Designing a nanobody against a RelE/ParE family toxin

The target is a bacterial type II toxin-antitoxin system toxin of the RelE/ParE family: MSLPVRTTRESDEQIRQIDDWWRTNRPTAPDLFLHELTTAFEIIGDAPYIGRAYRRSPIPATRRFLLAACRYHVYYVPQTSDVIVLAVWHARRGAGPPLRVS

The starting nanobody, numbered sequentially along its chain, is: QVQLVESGGGLVQAGGSLRLSCAASGFTISNKAMHWYRQAPGKEREWVAAISGGNDNTHYADSVKGRFTISRDNAKNTVYLQMNSLKPEDTAVYYCNVKLETGRGERVSYWGQGTQVTVSS

The predicted pose of the binder on its target:
Amino acid sequence: MSLPVRTTRESDEQIRQIDDWWRTNRPTAPDLFLHELTTAFEIIGDAPYIGRAYRRSPIPATRRFLLAACRYHVYYVPQTSDVIVLAVWHARRGAGPPLRVS
Amino acid sequence: QVQLVESGGGLVQAGGSLRLSCAASGFTISNKAMHWYRQAPGKEREWVAAISGGNDNTHYADSVKGRFTISRDNAKNTVYLQMNSLKPEDTAVYYCNVKLETGRGERVSYWGQGTQVTVSS
């Protein structure tokens, strides 16, 4: 069934910063990021393996889900009883979020 | 009360098409993410498609990409799933779903009764 989706302190801060930026800098679609993120969390809770494997992570089983409309990736790890969102990060060539084991 | 009622299922030959409808009542769908799921006999329910609130961006499971299209009509408070190029593997009961926050901050899933889709070879 659906797994709860949880964030870390780091991913929460990233989400807040992106949402604030989006509302300020994209006034014709101020809610777009939050709507896409909400939809993504619902999807990954129900289909945890829908995202692509992200091999560059030091954390095993890291997957990423593209928010195509706003060009962010959600980086997450499916676990037995939940899904942990590690980062939300702008999609760009060669760059990735600073993922840490601890 | 929040209610979702699916319709439009039936028996169809492989390669055929069906359009499912999900009529919502008790809430307004326009700013809500809406989902379709399916459950084949003896299998767990699996996610099929979603349409985002607000901007209507769509998302699909890999197994249905390019064949299924989710859409909504806000004036009719109804979500659709257009299913083309149907395969026997698409045989399942199809469910509409929404997740709403209660007055106590809980997220609650609401499901329809489902509509049967059977694809014969």
């Amino acid at each position: 069934m659906s797994l709860p989706v949880r964030t870390t302190r780091e991913s929460d801060e990233q989400i807040r910063q992106i949402d604030d930026w989006w509302r300020t800098n994209r006034p014709t679609a101020p809610d777009l990021f939050l709507h896409e993120l909400t939809t993504a969390f619902e999807i990954i809770g129900d289909a945890p393996y829908i995202g692509r494997a992200y091999r560059r992570s030091p954390i095993p089983a890291t997957r990423r889900f593209l928010l195509a409309a706003c060009r962010y990736h959600v980086y997450y790890v499916p676990q037995t009883s939940d899904v942990i969102v590690l980062a939300v990060w702008h999609a760009r060539r060669g760059a990735g979020p600073p993922l840490r084991v601890s | 009360q929040v209610q979702l009622v699916e319709s439009g299922g039936g028996l169809v030959q492989a390669g055929g098409s069906l359009r499912l409808s999900c009529a919502a009542s008790g809430f307004t769908i326009s700013n809500k993410a809406m989902h379709w799921y399916r459950q084949a006999p003896g299998k767990e329910r699996e996610w099929v498609a979603a349409i985002s609130g607000g901007n209507d961006n769509t998302h699909y499971a890999d197994s249905v990409k390019g064949r299924f299209t989710i859409s909504r009509d806000n004036a009719k408070n109804t979500v659709y799933l257009q299913m083309n190029s149907l395969k026997p593997e698409d045989t399942a009961v199809y469910y509409c779903n929404v997740k709403l926050e209660t007055g106590r901050g809980e997220r609650v899933s609401y499901w329809g009764q489902g509509t049967q889709v059977t694809v014969s070879s």

All structures and binding effects here are predictions from modelled interfaces, not measurements.

What happens on mutating the binder's arginine 104 to glycine, at a CDR3 position with no steady target contact? The mutation is predicted to be neutral. Glycine makes no lasting contact either, so this side chain seems dispensable. The starting sequence remains the working design.

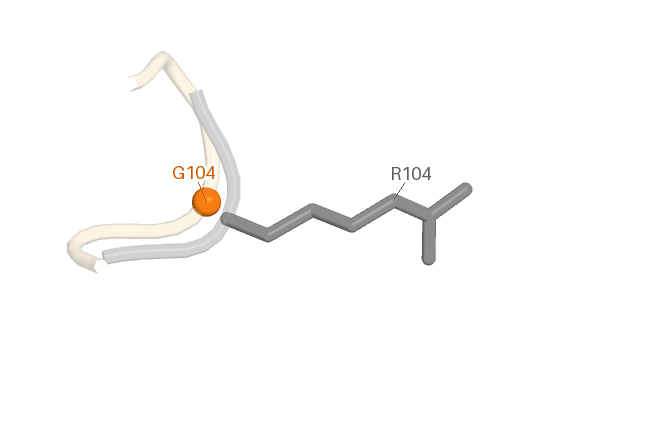
Arginine 104 to glycine, with no target residue close enough to draw; close-ups show old side chains in gray, new ones in orange and target residues in blue. In every panel, a dashed line is a polar contact in that particular model; the text counts only contacts that most of the models share.

CDR3's Arg107 forms a salt bridge with target Glu42, so what follows from changing arginine 107 to tyrosine? The modelled interface holds level, and the mutation is not kept. The bridge disappears and binder His59 leaves target Phe65, but a new bridge between binder Asp62 and target Arg52 may compensate.

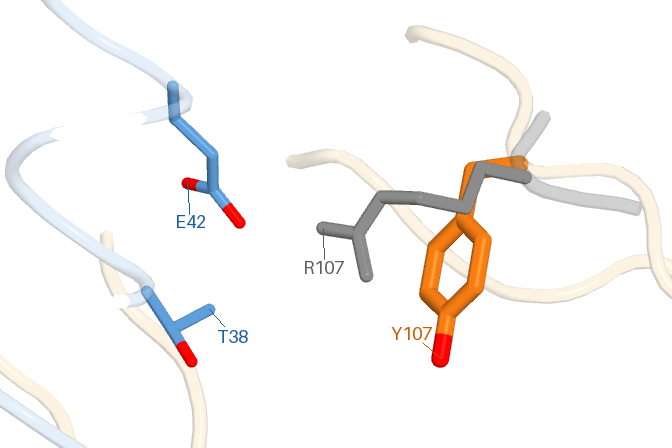
Arginine 107 to tyrosine, with target Thr38 and Glu42.

How about histidine 35 to tyrosine, where the CDR1 histidine hydrogen-bonds to target Glu42? This design is expected to be a much weaker binder and is dropped. It has no reliable modelled pose; the longer side chain may not fit where histidine meets the carboxylate.

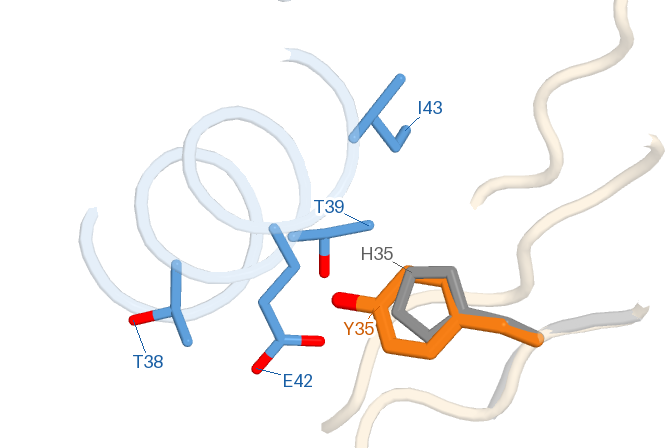
Histidine 35 to tyrosine, overlaid on the earlier pose, with target Thr38, Thr39, Glu42 and Ile43.

Nearby, binder Ala33 rests against target Thr39. What does alanine 33 to methionine do? It is predicted to be strongly deleterious and is discarded. No convincing placement emerges, suggesting little room beyond a methyl group.

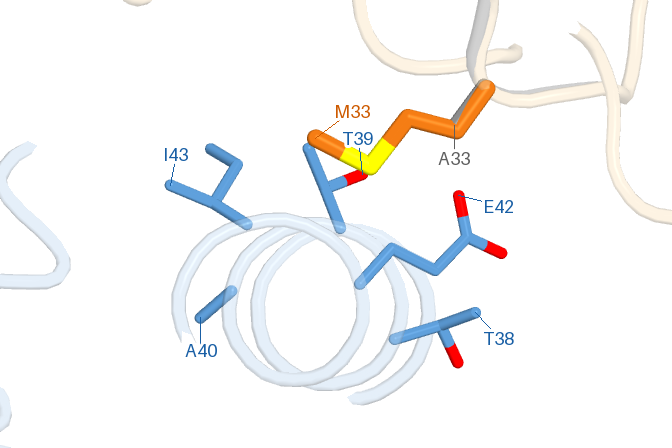
Alanine 33 to methionine, overlaid on the earlier pose, with target Thr39 and its neighbours.

In CDR2, Gly53 grazes target His35 and Thr39. How does glycine 53 to lysine fare? The predicted effect is neutral, so glycine stays. Lysine lies against target His35 while binder His59 loses target Phe65, perhaps an even trade.

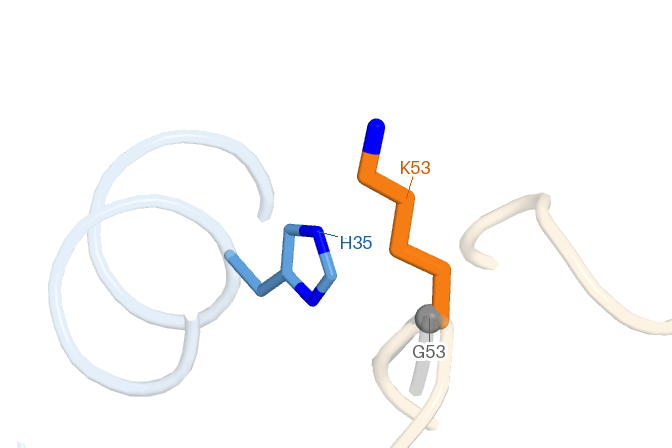
Glycine 53 to lysine, with target His35.

CDR3's Lys99 leans on target Glu42 and forms a salt bridge with Asp46. Does lysine 99 to arginine matter? The modelled interface improves, and this becomes the working design. Arginine bridges to both Glu42 and Asp46, probably because its broad guanidinium group can span acids one helical turn apart.

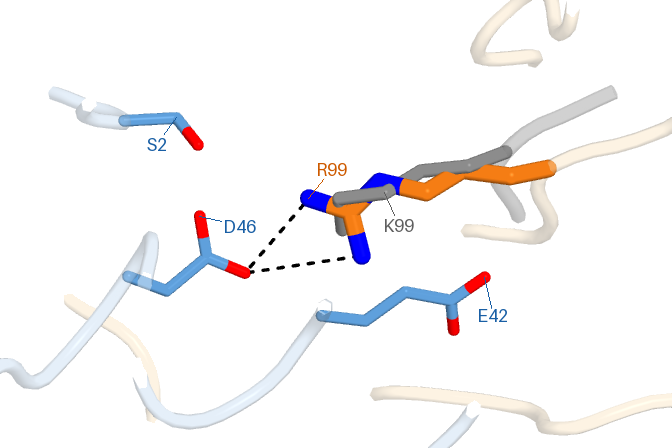
Lysine 99 to arginine, with target Ser2, Glu42 and Asp46.

What about alanine 33 to lysine, again at the binder's contact with target Thr39? The design is expected to bind far more weakly and is set aside. As with methionine, its pose is uncertain, which points to size as the shared problem.

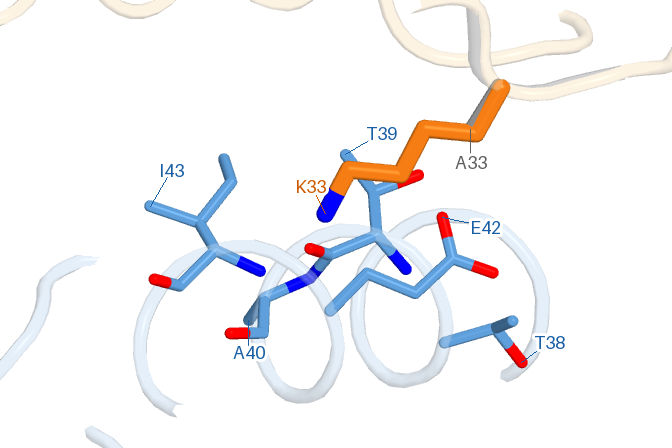
Alanine 33 to lysine, overlaid on the earlier pose, with target Thr39 and its neighbours.

CDR2's Asn55 touches target Leu32. What comes of asparagine 55 to histidine? It is predicted to be neutral and is not adopted. Histidine contacts target Ala29, Leu32 and His35 and hydrogen-bonds to Asp31, while binder Asn57 settles against target Glu36. These added contacts do not explain the unchanged result.

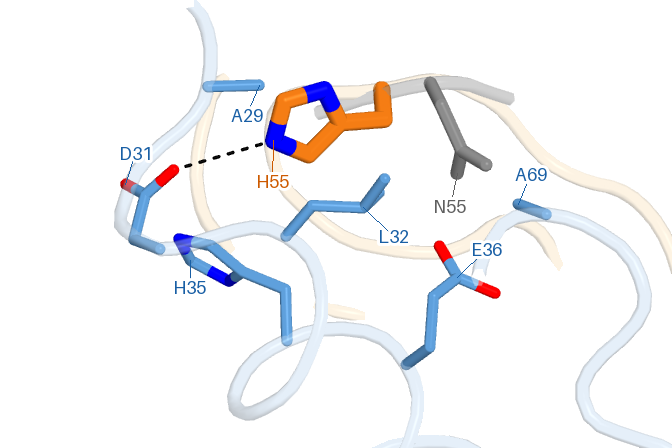
Asparagine 55 to histidine, with target Ala29, Asp31, Leu32 and His35.

Suppose the binder takes asparagine 55 to phenylalanine, beside target Leu32, together with asparagine 57 to serine, at a hydrogen bond to target Glu36? The pair is predicted to be beneficial and joins the working design. Phe55 covers target Leu32 and Ala69, and Ser57 preserves the hydrogen bond, though binder Trp47 loses contact with target Asp46. An aromatic ring plausibly suits that nonpolar patch, but neither mutation can be credited alone.

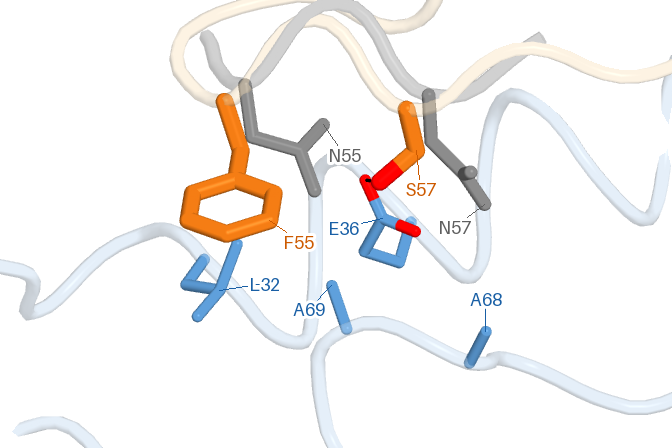
Asparagine 55 to phenylalanine and asparagine 57 to serine, with target Leu32, Glu36, Ala68 and Ala69.

What is the effect of glycine 53 to aspartate, where the binder only brushes target His35 and Thr39? The modelled interface deteriorates sharply, and glycine is retained. Aspartate hydrogen-bonds to target His35, but binder Ser52 loses its bond to target Glu36. Since lysine was tolerated, negative charge near this acidic helix is a likelier cause than bulk.

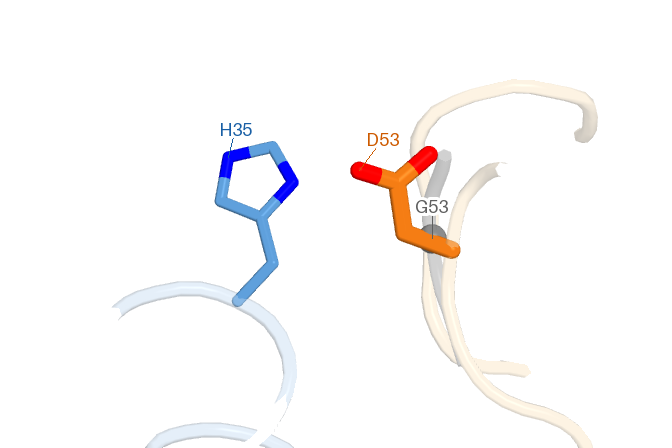
Glycine 53 to aspartate, with target His35.

Binder Asn31 in CDR1 skims target His35, and Ala50 in CDR2 sits against target Ile43. How does a design with asparagine 31 to serine and alanine 50 to histidine do? It is expected to be a far weaker binder and is dropped. No dependable pose is found. Histidine may crowd Ile43, although this design cannot separate the two mutations.

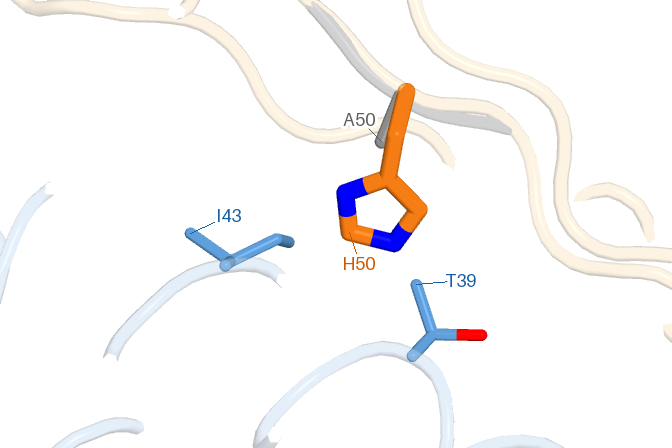
Alanine 50 to histidine, overlaid on the earlier pose, with target Thr39 and Ile43.

Binder His35 and Ser57 hydrogen-bond to target Glu42 and Glu36, respectively. What if histidine 35 to phenylalanine is combined with serine 57 to proline? The combination is predicted to be strongly deleterious and is not kept. Phe35 lies against target Thr39 and Glu42, and Pro57 against Leu32, Glu36 and Ala69, but neither can donate a hydrogen bond. Binder Ser52 also switches from target Glu36 to Thr39. Packing apparently cannot replace these polar contacts, though each mutation's share is unknown.

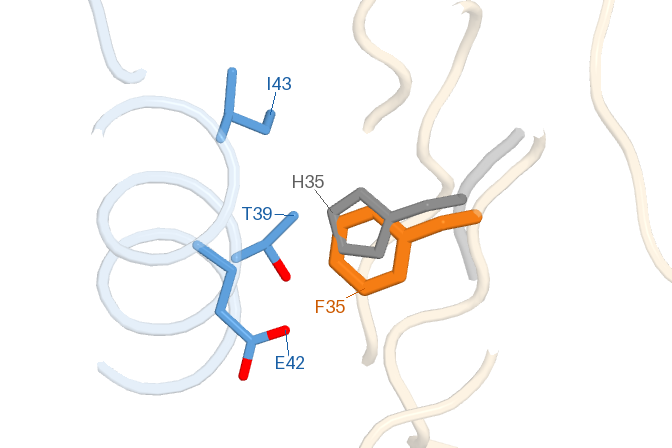
Histidine 35 to phenylalanine, with target Thr39, Glu42 and Ile43.

And serine 57 to valine with arginine 99 to lysine, changing the binder's partners for target Glu36 and for Glu42 and Asp46? The modelled interface deteriorates, so the working design stands. Val57 touches target Glu36 and Ala69, but the hydrogen bonds to Glu36 from binder positions 52 and 57 are gone. Lys99 still bridges to Asp46, but lacks arginine's salt bridge and backbone hydrogen bond to Glu42. Both mutations probably contribute.

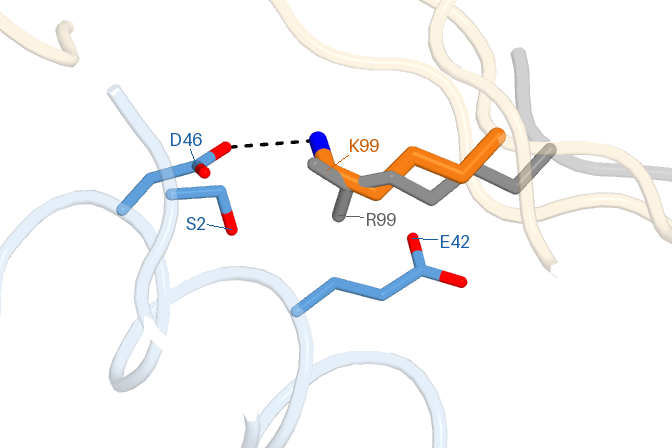
Arginine 99 to lysine, with target Ser2, Glu42 and Asp46.

What does serine 57 to arginine do by itself, at the binder's hydrogen bond to target Glu36? It is predicted to be highly deleterious and is discarded. Despite its complementary charge, arginine lies against target Ala68 and Ala69 instead of pairing with Glu36. It is probably too long to bond where serine does.

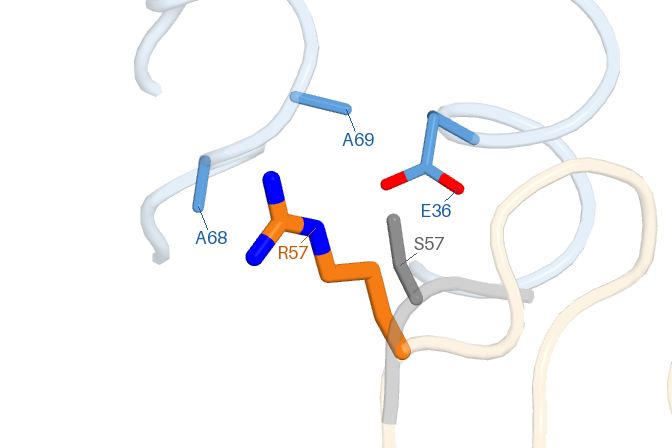
Serine 57 to arginine, with target Glu36, Ala68 and Ala69.

CDR2's Asp56 has no stable contact with the target. What results from aspartate 56 to glycine? This design is expected to be a stronger binder and becomes the working design. Glycine only just reaches target Glu36, so direct contact explains little. Removing a negative charge near that glutamate, or letting the loop turn more easily, may be responsible.

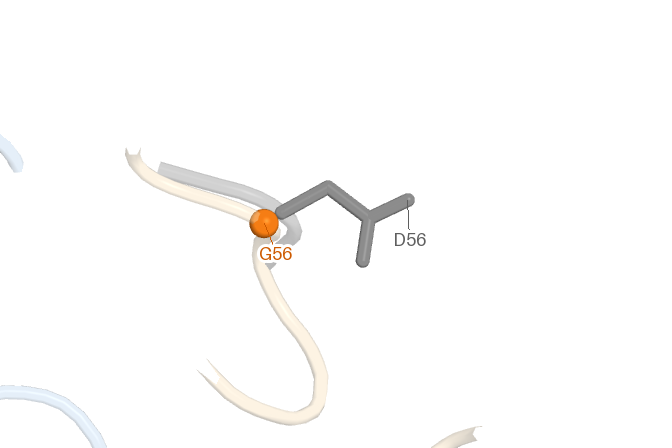
Aspartate 56 to glycine, with no target residue close enough to draw.

With binder Ser57 still bonded to target Glu36, how does serine 57 to leucine fare? The modelled interface deteriorates greatly, and serine stays. Leucine presses against target Glu36 and Ala69, while positions 52 and 57 both lose their hydrogen bonds to Glu36. As with valine and proline, a nonpolar side chain likely leaves the carboxylate short of partners.

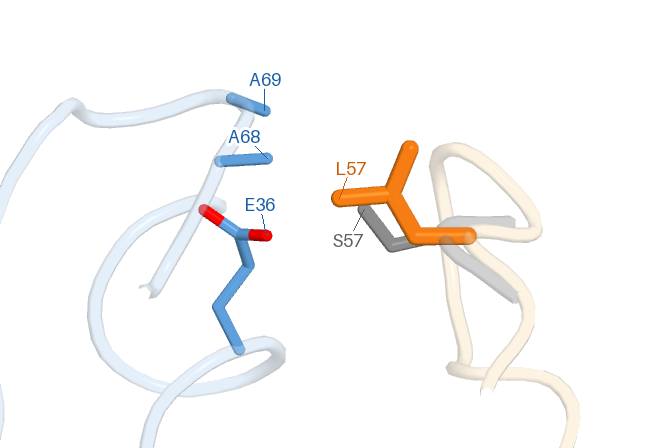
Serine 57 to leucine, with target Glu36, Ala68 and Ala69.

What does asparagine 31 to serine do alone, at the binder's glancing contact with target His35? It is predicted to be neutral and is not carried forward. Serine makes similarly faint contact. This suggests that histidine at position 50 caused the earlier pair's decline, although the working design has since changed slightly.

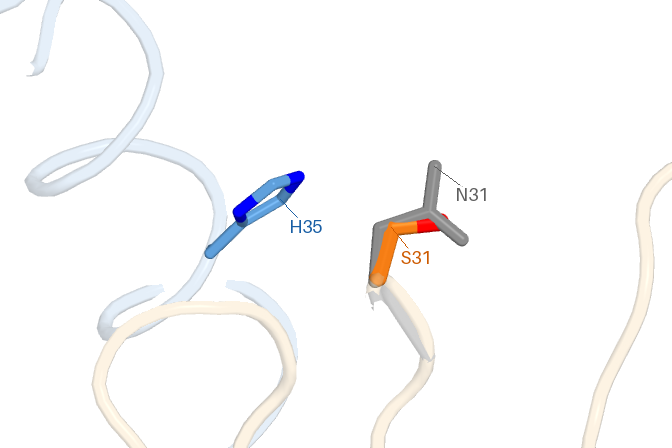
Asparagine 31 to serine, with target His35.

The best design overall carries asparagine 55 to phenylalanine, aspartate 56 to glycine, asparagine 57 to serine and lysine 99 to arginine. It has a confidently modelled interface and is expected to be a much stronger binder than the starting nanobody.

Its sequence is: QVQLVESGGGLVQAGGSLRLSCAASGFTISNKAMHWYRQAPGKEREWVAAISGGFGSTHYADSVKGRFTISRDNAKNTVYLQMNSLKPEDTAVYYCNVRLETGRGERVSYWGQGTQVTVSS

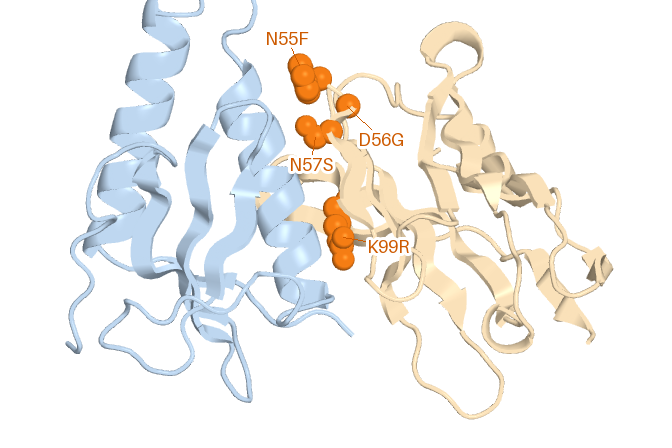
The final complex, with the target in pale blue, the binder in pale orange and side chains that differ from the start as orange spheres.

The predictions favor a binder that supplies well-placed partners for the target's acidic helix. Target Glu36 takes hydrogen bonds from short polar side chains, binder Ser52 and Ser57. Target Glu42 and Asp46 are better served by arginine than lysine at position 99, with binder His35 bonding to Glu42 and framework Tyr37 to Asp46. Binder Arg107 also pairs with Glu42 but appears replaceable.

Around these polar contacts, the models favor small residues at binder position 33 and probably 50, facing target Thr39 and Ile43, and glycine at 56. Binder Phe55 covers target Leu32 and Ala69, Trp47 rests on Ile43, Ala47 and Ile50, and His59 meets Ile43 and Phe65. The predictions argue against long side chains at binder position 33, tyrosine and perhaps phenylalanine at 35, histidine at 50, aspartate at 53 or 56, and nonpolar or long residues at 57.